# Mutating a minibinder against the histidine kinase NreB

The target, from the oxygen sensor histidine kinase NreB of Streptosporangiaceae: MKQSEEWAALIEELEAQRAEVARLSAERGVLAERERLAGEIHDTLAQGFTSIIMLIQAAEAQTDPARHLRLAVQTARENLAEARALVAALGSAPLDGSALDGALVRLAGRLRQESETAAAFTLHGESRPLTPPTEVVLIRAAQEALANVRKHAAAGRVDVSVTYGPRTVTLEVRDDGRGFDPSATGGYGLRAIRSRVEQAGGWMRVRSSPGEGTTLTFEVTE

The starting 90-residue minibinder: SSLAEQLENNPDETFEEFRDFLVEELGDEEKADEIIDKMREIQENEDPEEVVDLADELFDIAEELMDEHPIIAAMITVHVKVLILLFQKR

The two are predicted to dock like this:
Amino acid sequence: MKQSEEWAALIEELEAQRAEVARLSAERGVLAERERLAGEIHDTLAQGFTSIIMLIQAAEAQTDPARHLRLAVQTARENLAEARALVAALGSAPLDGSALDGALVRLAGRLRQESETAAAFTLHGESRPLTPPTEVVLIRAAQEALANVRKHAAAGRVDVSVTYGPRTVTLEVRDDGRGFDPSATGGYGLRAIRSRVEQAGGWMRVRSSPGEGTTLTFEVTE
Amino acid sequence: SSLAEQLENNPDETFEEFRDFLVEELGDEEKADEIIDKMREIQENEDPEEVVDLADELFDIAEELMDEHPIIAAMITVHVKVLILLFQKR
């Protein structure tokens, strides 16, 4: 069987699974939670099949095996990070807070364990439940911000804080590292996360200069 | 049938098939058992905090395997996502 026919068959199966999930959601009613669950199941299946298809194409084509392997690994890492954020957002919130707080504590703890950087989490205001989309966006923002701290190295300390206002939630990640020139460095991850935050109705701000550390600020209205 | 349907309707068979695949590809029966046991614990558990902790442990294993076994890492990721969504459905 030709490779293109195998790929077409896998894509058709993926589209059939998407259609079946949508149909089941419509049949089971209009509850917002059911529509959200159907969307998450669809995204899980689509992401999984897409990753497998890319890895199969890389292995069979072998036109540039090293490049295909690097792309497959990067794609799998991005899918893993998204899954981790989704799970953190869908987990049970503490009695007096949101899943975001626990996720931020865990992220700061992981950085402390995996590097020489001191990391702390601080909560300001009164924690409150947030919708899962807002939690996922802010957890992804924290993941990306802390990955930048790890990659750009030499920070002795990073401070992660969340501030709950009456209608806003503000996440700040501040490090005392070497900094960078934002006009000269628009890391690909920062552009993507800025777009995700803006699509959620929020904004992102970068304050950094060489020798002066970096502060990333994300805010969502909710 | 989808992975969600398989895990919901025939979990033991689905886990055994994935276990056999992991044993063959990793050559490490203890690692395969560790992965499958944690997935069964998620399915059987009623405590949301424990389920999140188990999911994080599986994501840690996926990250450890990522460079040498990116397909397996992706499969673990998908299985955990489906198990968590099924947990939320209950």

The site is a helical surface where target Val73, Ala76, Leu80, Ala83 and Val87 form a hydrophobic strip, flanked by Arg77 and Arg84. The binder's fourth helix lays Phe59 and Met66 on the strip and offers acidic side chains to the arginines, while its fifth helix reaches toward target Ile41 and Leu90.

All structures here are computed, and each change in binding is a model's prediction, not a measurement. Every candidate is built on the running best and compared with it.

## Phe59Ser, Met66Trp, Asp67Met

Phe59Ser replaces a ring lying on target Leu80, Ala83, Arg84 and Val87. Met66Trp alters a contact with target Val73, Ala76, Arg77 and Leu80, and Asp67Met removes a salt bridge to that arginine. I'd flag this set as probably far looser than the starting design in the model. No reliable pose emerges. Disturbing three central contacts at once may be too much, though their effects can't be separated.

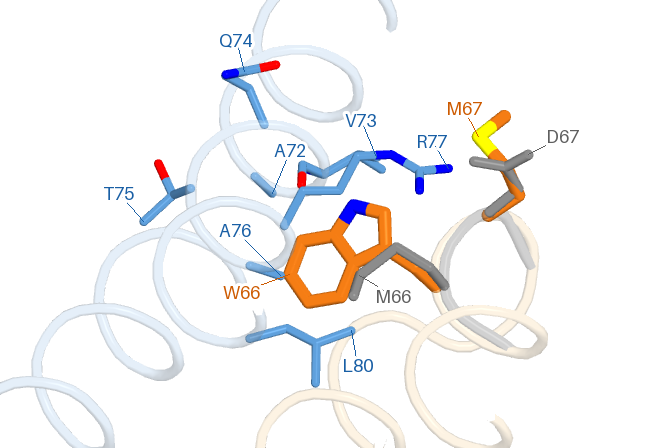
Met66Trp and Asp67Met overlaid on the earlier pose near target Val73, Arg77 and Leu80, with old side chains gray, new ones orange and target residues blue. Throughout, dashed lines are the polar contacts of just the one model drawn; the discussion ignores those that don't recur across predictions.

## Ser2Gly, Glu63Arg, Val78Ile

Binder Ser2 grazes target Gln17, Glu63 touches target Leu80 and pairs with Arg84, and Val78 has no lasting contact. After Ser2Gly, Glu63Arg and Val78Ile, the binder is predicted to bind much more loosely. The model finds no convincing placement. The charge reversal is my main suspect, since it would put an arginine between two target arginines.

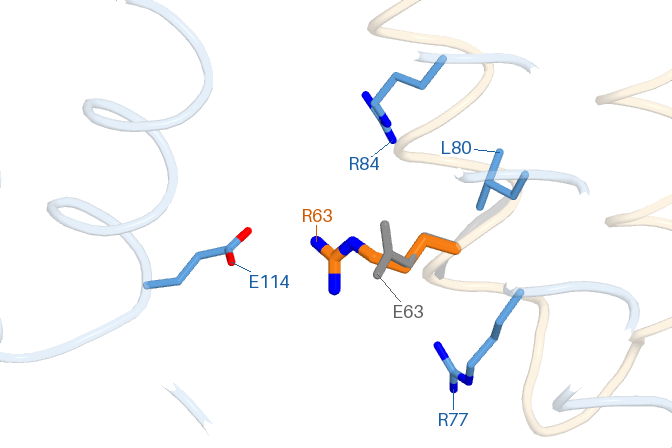
Glu63Arg overlaid on the earlier pose beside target Arg77, Leu80 and Arg84.

## Ser2Leu, Phe59Glu, Val82Lys

Ser2Leu and Val82Lys change positions with little or no target contact, while Phe59Glu replaces the ring on the strip. As a variant of the running best, this is a far weaker predicted binder, again without a dependable pose. A carboxylate is costly to bury against target Leu80 and Val87, and losing the ring could explain both this candidate and the serine one.

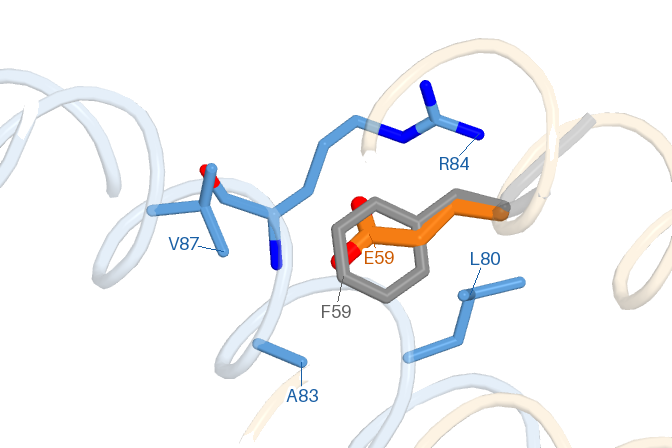
Phe59Glu overlaid on the earlier pose among target Leu80, Ala83, Arg84 and Val87.

## Pro48Ala, Glu63Lys, Leu85Val

Binder Pro48 brushes target Ser92, Glu63 pairs with target Arg84, and Leu85 rests on target Ile41. When Pro48Ala, Glu63Lys and Leu85Val are introduced, predicted binding is weakened. The binder shifts, leaving Lys63 near target Arg150 and neither Ala48 nor Val85 in steady contact. Phe59 also loses its backbone hydrogen bond to target Arg84. Charge repulsion and reduced packing plausibly both contribute.

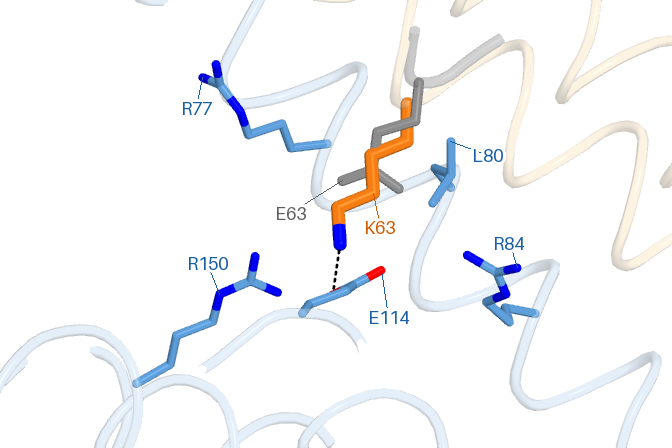
Glu63Lys with target Arg77, Arg84 and Arg150.

## Val78Gln

Val78Gln puts an amide at a fifth-helix position that has no steady target contact. I'd flag it as probably tighter than the running best in the model. The pose shifts, but Gln78 finds no steady partner either, so its contacts don't explain the gain. This becomes the running best.

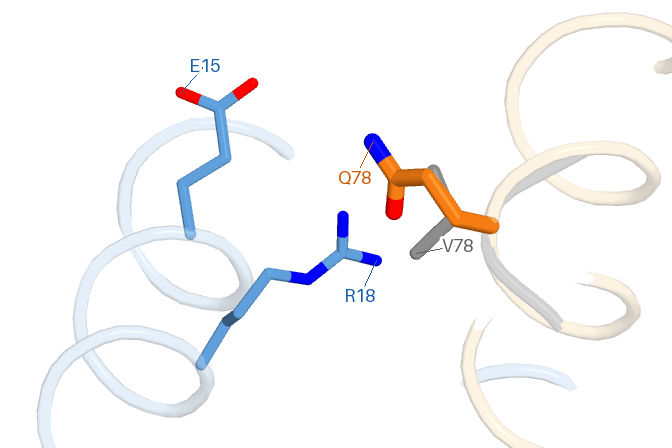
Val78Gln near target Glu15 and Arg18, with the old binder overlaid on the new pose.

## Asp56Phe, Ala74Leu, Gln88Leu

In the running best, Asp56 forms salt bridges with target Arg84, Arg106 and Arg110. Binder Ala74 has no steady contact, and Gln88 touches target Leu90 and hydrogen bonds to its backbone. After Asp56Phe, Ala74Leu and Gln88Leu, the binder is expected to bind tighter.

The pose moves again. Phe56 lies against target Arg84 and Ala88, Leu74 reaches target Ile52, Ala76 and Asn79, and Leu88 meets target Ala38 and Leu90. Broader hydrophobic burial seems to outweigh the lost polar bonds, although no single mutation can take the credit. All three are carried forward.

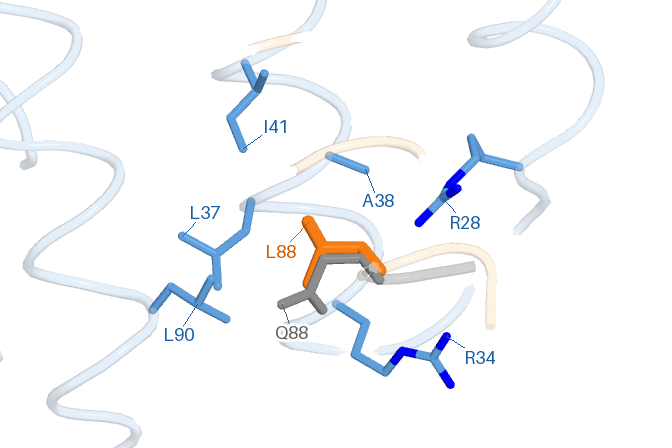
Gln88Leu near target Ala38 and Leu90, with the old binder overlaid on the new pose.

## Gln78Lys

Gln78Lys replaces a side chain that now hydrogen bonds to the backbone of target Leu45 and sits against Gly48 and Phe49. This variant of the running best is a much weaker binder in the prediction. Lys78 keeps only the Phe49 contact, and as the pose shifts, binder Pro70 and Ile71 leave target Leu69 and Leu55, respectively. This largely nonpolar spot probably accommodates a neutral amide more easily than a positive charge.

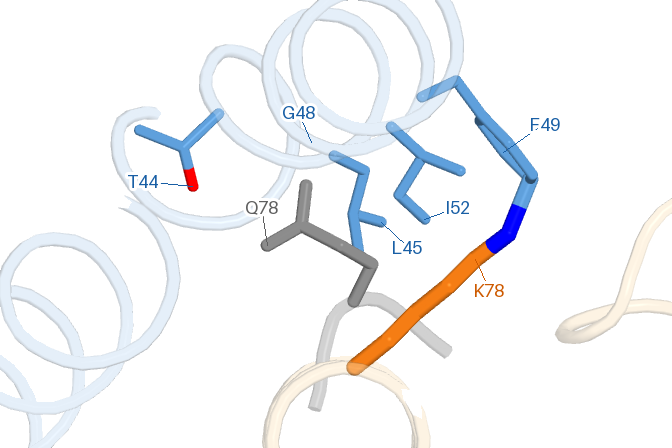
Gln78Lys beside target Leu45, Gly48 and Phe49.

## Phe56Met, Ile71Thr, Leu85Ser

Binder Phe56 covers target Arg84 and Ala88, Ile71 touches target Leu55 and Ile56, and Leu85 meets target Ala38. With Phe56Met, Ile71Thr and Leu85Ser introduced, computed binding is greatly weakened, and no credible pose remains. Two hydrophobic side chains turn small and polar while a ring disappears, which likely thins the packing at three separate places.

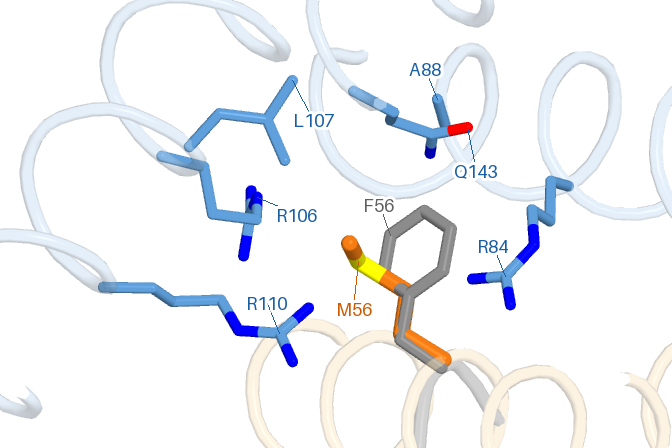
Phe56Met overlaid on the earlier pose near target Arg84, Ala88 and Arg110.

## Phe21Tyr, Leu74Phe, Lys89Leu

Phe21Tyr and Lys89Leu affect residues without steady target contacts, while Leu74Phe enlarges the one against target Ile52, Ala76 and Asn79. I'd flag the trio as probably looser than the running best in the model. Tyr21 stays uninvolved, Leu89 grazes target Ala38, and Phe74 touches target Gly48, Phe49, Ile52 and Asn79. Despite some new contacts nearby, binder Pro70 and Ile71 lose packing, so the ring may be propping that end of the helix away.

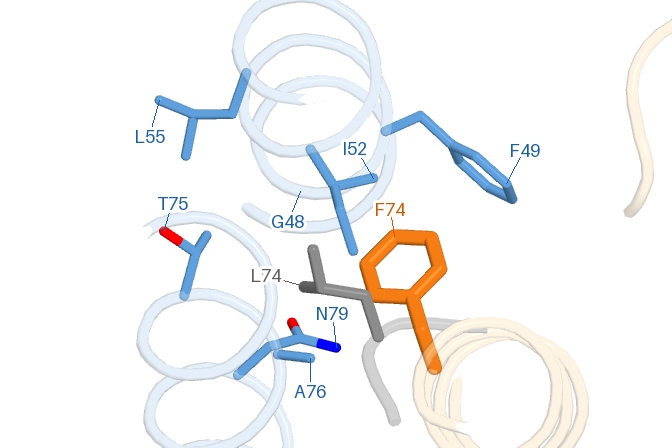
Leu74Phe among target Gly48, Phe49, Ile52 and Asn79.

## Glu49Tyr, Leu88Phe, Lys89Glu

Binder Glu49 and Lys89 have no steady partners, and Leu88 sits on target Ala38 and Leu90. After Glu49Tyr, Leu88Phe and Lys89Glu, the binder is predicted to bind far more loosely.

Tyr49 skims target Arg106, Phe88 trades target Ala38 for Arg34, and binder Val52 loses target Leu90. Glu89 gains a salt bridge to target Arg28 and a hydrogen bond to His42. The ring may fit poorly, but these contacts don't account well for so large a drop.

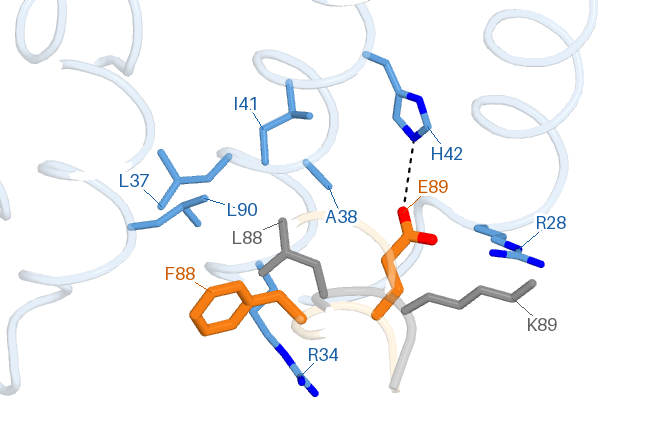
Leu88Phe and Lys89Glu with target Arg28, Arg34, His42 and Leu90.

## Glu49Asp, Gln78Arg, Leu85Ile

Glu49Asp shortens an unpaired acid, Gln78Arg replaces the amide by target Leu45, Gly48 and Phe49, and Leu85Ile reshapes the contact with target Ala38. The variant is a far weaker predicted binder than the running best.

Asp49 pairs with target Arg106, and Ile85 touches target Ile41, His42 and Leu45. Arg78, however, retains only target Phe49, and binder Pro70 and Ile71 lose packing. The resemblance to Gln78Lys points to the positive charge as the likely cause.

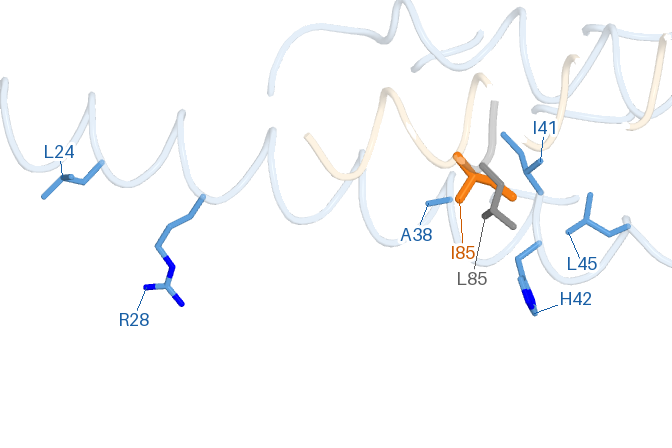
Leu85Ile near target Ala38, Ile41, His42 and Leu45.

## Leu3Phe

Binder Leu3, in the first helix, has no steady contact with the target. When Leu3Phe is introduced, modelled binding is essentially unchanged. Phe3 also stays off the interface, which likely explains the result. Elsewhere, binder Gln78 loses its hydrogen bond as other contacts appear, so that bond alone may not be essential. Leucine is kept.

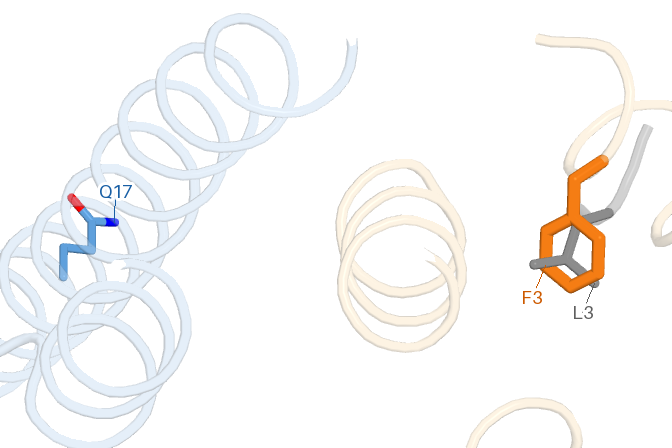
Leu3Phe with target Gln17.

## Phe56Tyr

Phe56Tyr adds a hydroxyl to the ring on target Arg84 and Ala88. I'd flag it as probably indistinguishable from the running best in the model. Tyr56 contacts target Arg84, Val87 and Arg110 and hydrogen bonds to the Ala88 backbone. That bond may only repay the cost of taking the hydroxyl out of water. Phenylalanine stays.

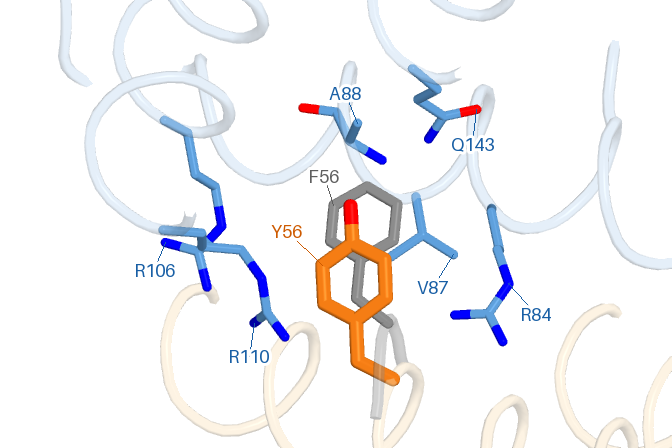
Phe56Tyr beside target Arg84, Val87, Ala88 and Arg110.

## Ala4Asp, Asp60Asn, Arg90Tyr

Binder Ala4 has no steady contact, Asp60 pairs with target Arg84 and Arg110, and Arg90 brushes target Arg34. After Ala4Asp, Asp60Asn and Arg90Tyr, the binder is expected to bind as before. Asp4 and Tyr90 find no lasting partners, while Asn60 hydrogen bonds to target Arg84, Arg140 and Gln143. Those bonds, plus new salt bridges from binder Glu49 and Glu50, may offset the lost charge. The set is not adopted.

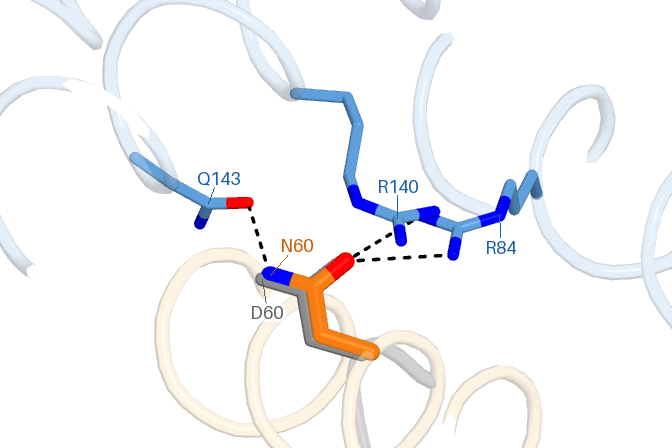
Asp60Asn with target Arg84, Arg140 and Gln143, the old binder overlaid on the new pose.

## Ala62Val, Met66Ile, Lys81Leu

Binder Ala62 touches target Leu80, and Met66 covers target Ala76, Arg77 and Leu80. Binder Lys81 lies on target Ile41 and Leu45 and hydrogen bonds to Thr44. With Ala62Val, Met66Ile and Lys81Leu, the variant is a stronger predicted binder than the running best.

Val62 keeps target Leu80, Ile66 adds target Val73, and Leu81 nestles against target Thr44, Leu45 and Ala83. Binder Ala55 and Leu85 also pick up packing. Closer nonpolar fit and one less charge to bury are plausible reasons, though the mutations aren't tested separately. All three are carried forward.

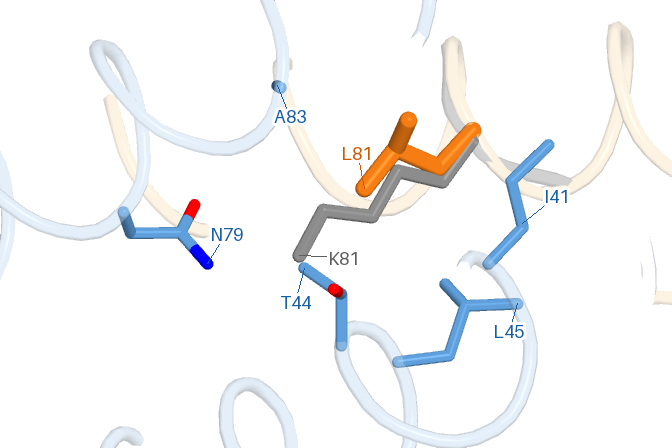
Lys81Leu among target Ile41, Thr44, Leu45 and Ala83.

## Asp60Met, Thr77Val, Val82Lys

Binder Asp60 pairs with target Arg84, Thr77 skims target Asn79, Leu80 and Ala83, and Val82 rests on target Leu45. When Asp60Met, Thr77Val and Val82Lys go in, predicted binding is sharply weakened.

The binder is displaced. Met60 has no steady partner, Val77 grazes target Ile56, Leu69 and Val73, and Lys82 pairs with target Glu6 beside Trp7 and Leu10. Binder Ile66 loses target Leu80. A lysine facing target Leu45 may disfavor the previous pose, and losing the polar group at binder position 60 could add to that.

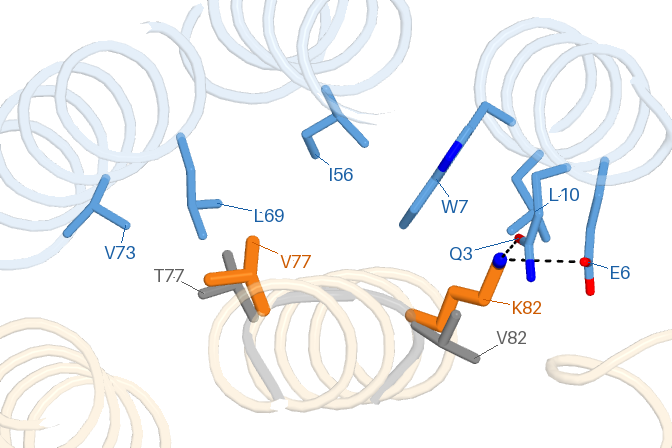
Val82Lys and Thr77Val near target Glu6, Trp7, Ile56 and Leu69, with the old binder overlaid on the new pose.

## Leu74Ile

Leu74Ile moves the branch point of the side chain touching target Ile52, Ala76 and Asn79. I'd flag it as probably no different from the running best in the model. Ile74 contacts target Gly48, Ile52, Thr75 and Ala76, so a similar nonpolar volume appears to serve equally well. Leucine is retained.

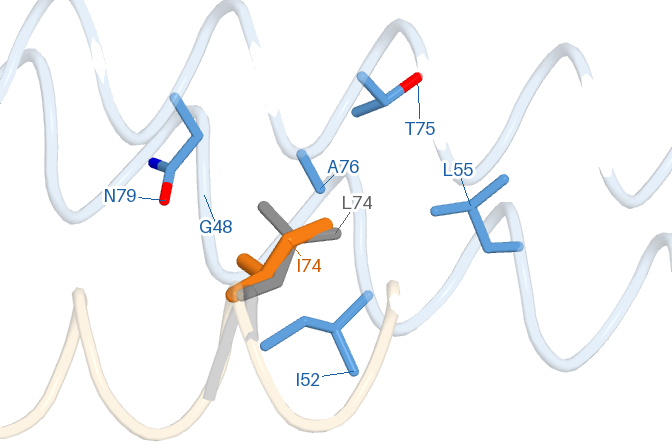
Leu74Ile among target Gly48, Ile52, Thr75 and Ala76.

## The final design and what the target wants

The overall best carries Asp56Phe, Ala62Val, Met66Ile, Ala74Leu, Val78Gln, Lys81Leu and Gln88Leu. It has a confidently modelled interface and is predicted to bind far better than the start.

Its sequence: SSLAEQLENNPDETFEEFRDFLVEELGDEEKADEIIDKMREIQENEDPEEVVDLAFELFDIVEELIDEHPIIALMITQHVLVLILLFLKR

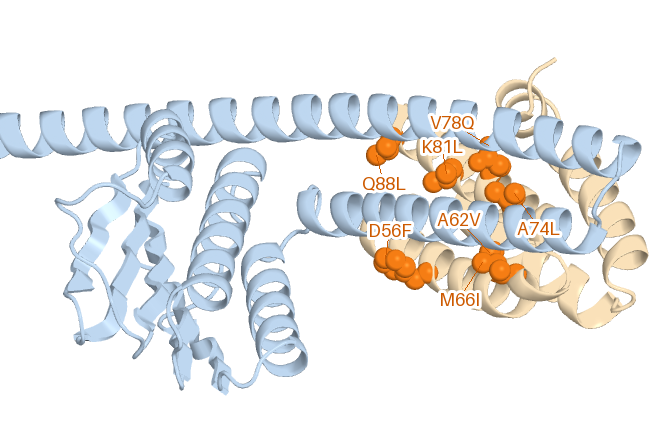
The final complex, with the target pale blue, the binder pale orange and side chains that differ from the start as orange spheres.

The predictions favor two helices of hydrophobic packing with an acidic edge. On the binder's fourth helix, that means Phe59, Val62 and Ile66 around target Leu80, and phenylalanine or tyrosine at 56. Binder Glu63 and Asp67 complement target Arg77 and Arg84, while position 60 appears to accept aspartate or asparagine.

On the fifth helix, the predictions favor aliphatic side chains. Binder Ile71 and a leucine or isoleucine at 74 cover the patch around target Ile52 and Leu55. Binder Leu81, Val82, Ile84, Leu85 and Leu88 follow the surface from target Leu45 through Ile41 to Ala38. Between these groups, position 78 does best with neutral glutamine.

The clearest thing to avoid is positive charge at binder position 78. With less certainty, since these changes came in combinations, the predictions also disfavor positive charge at 63 or 82, polar replacements at 59, 71 or 85, and bulky rings at 66, 74 or 88.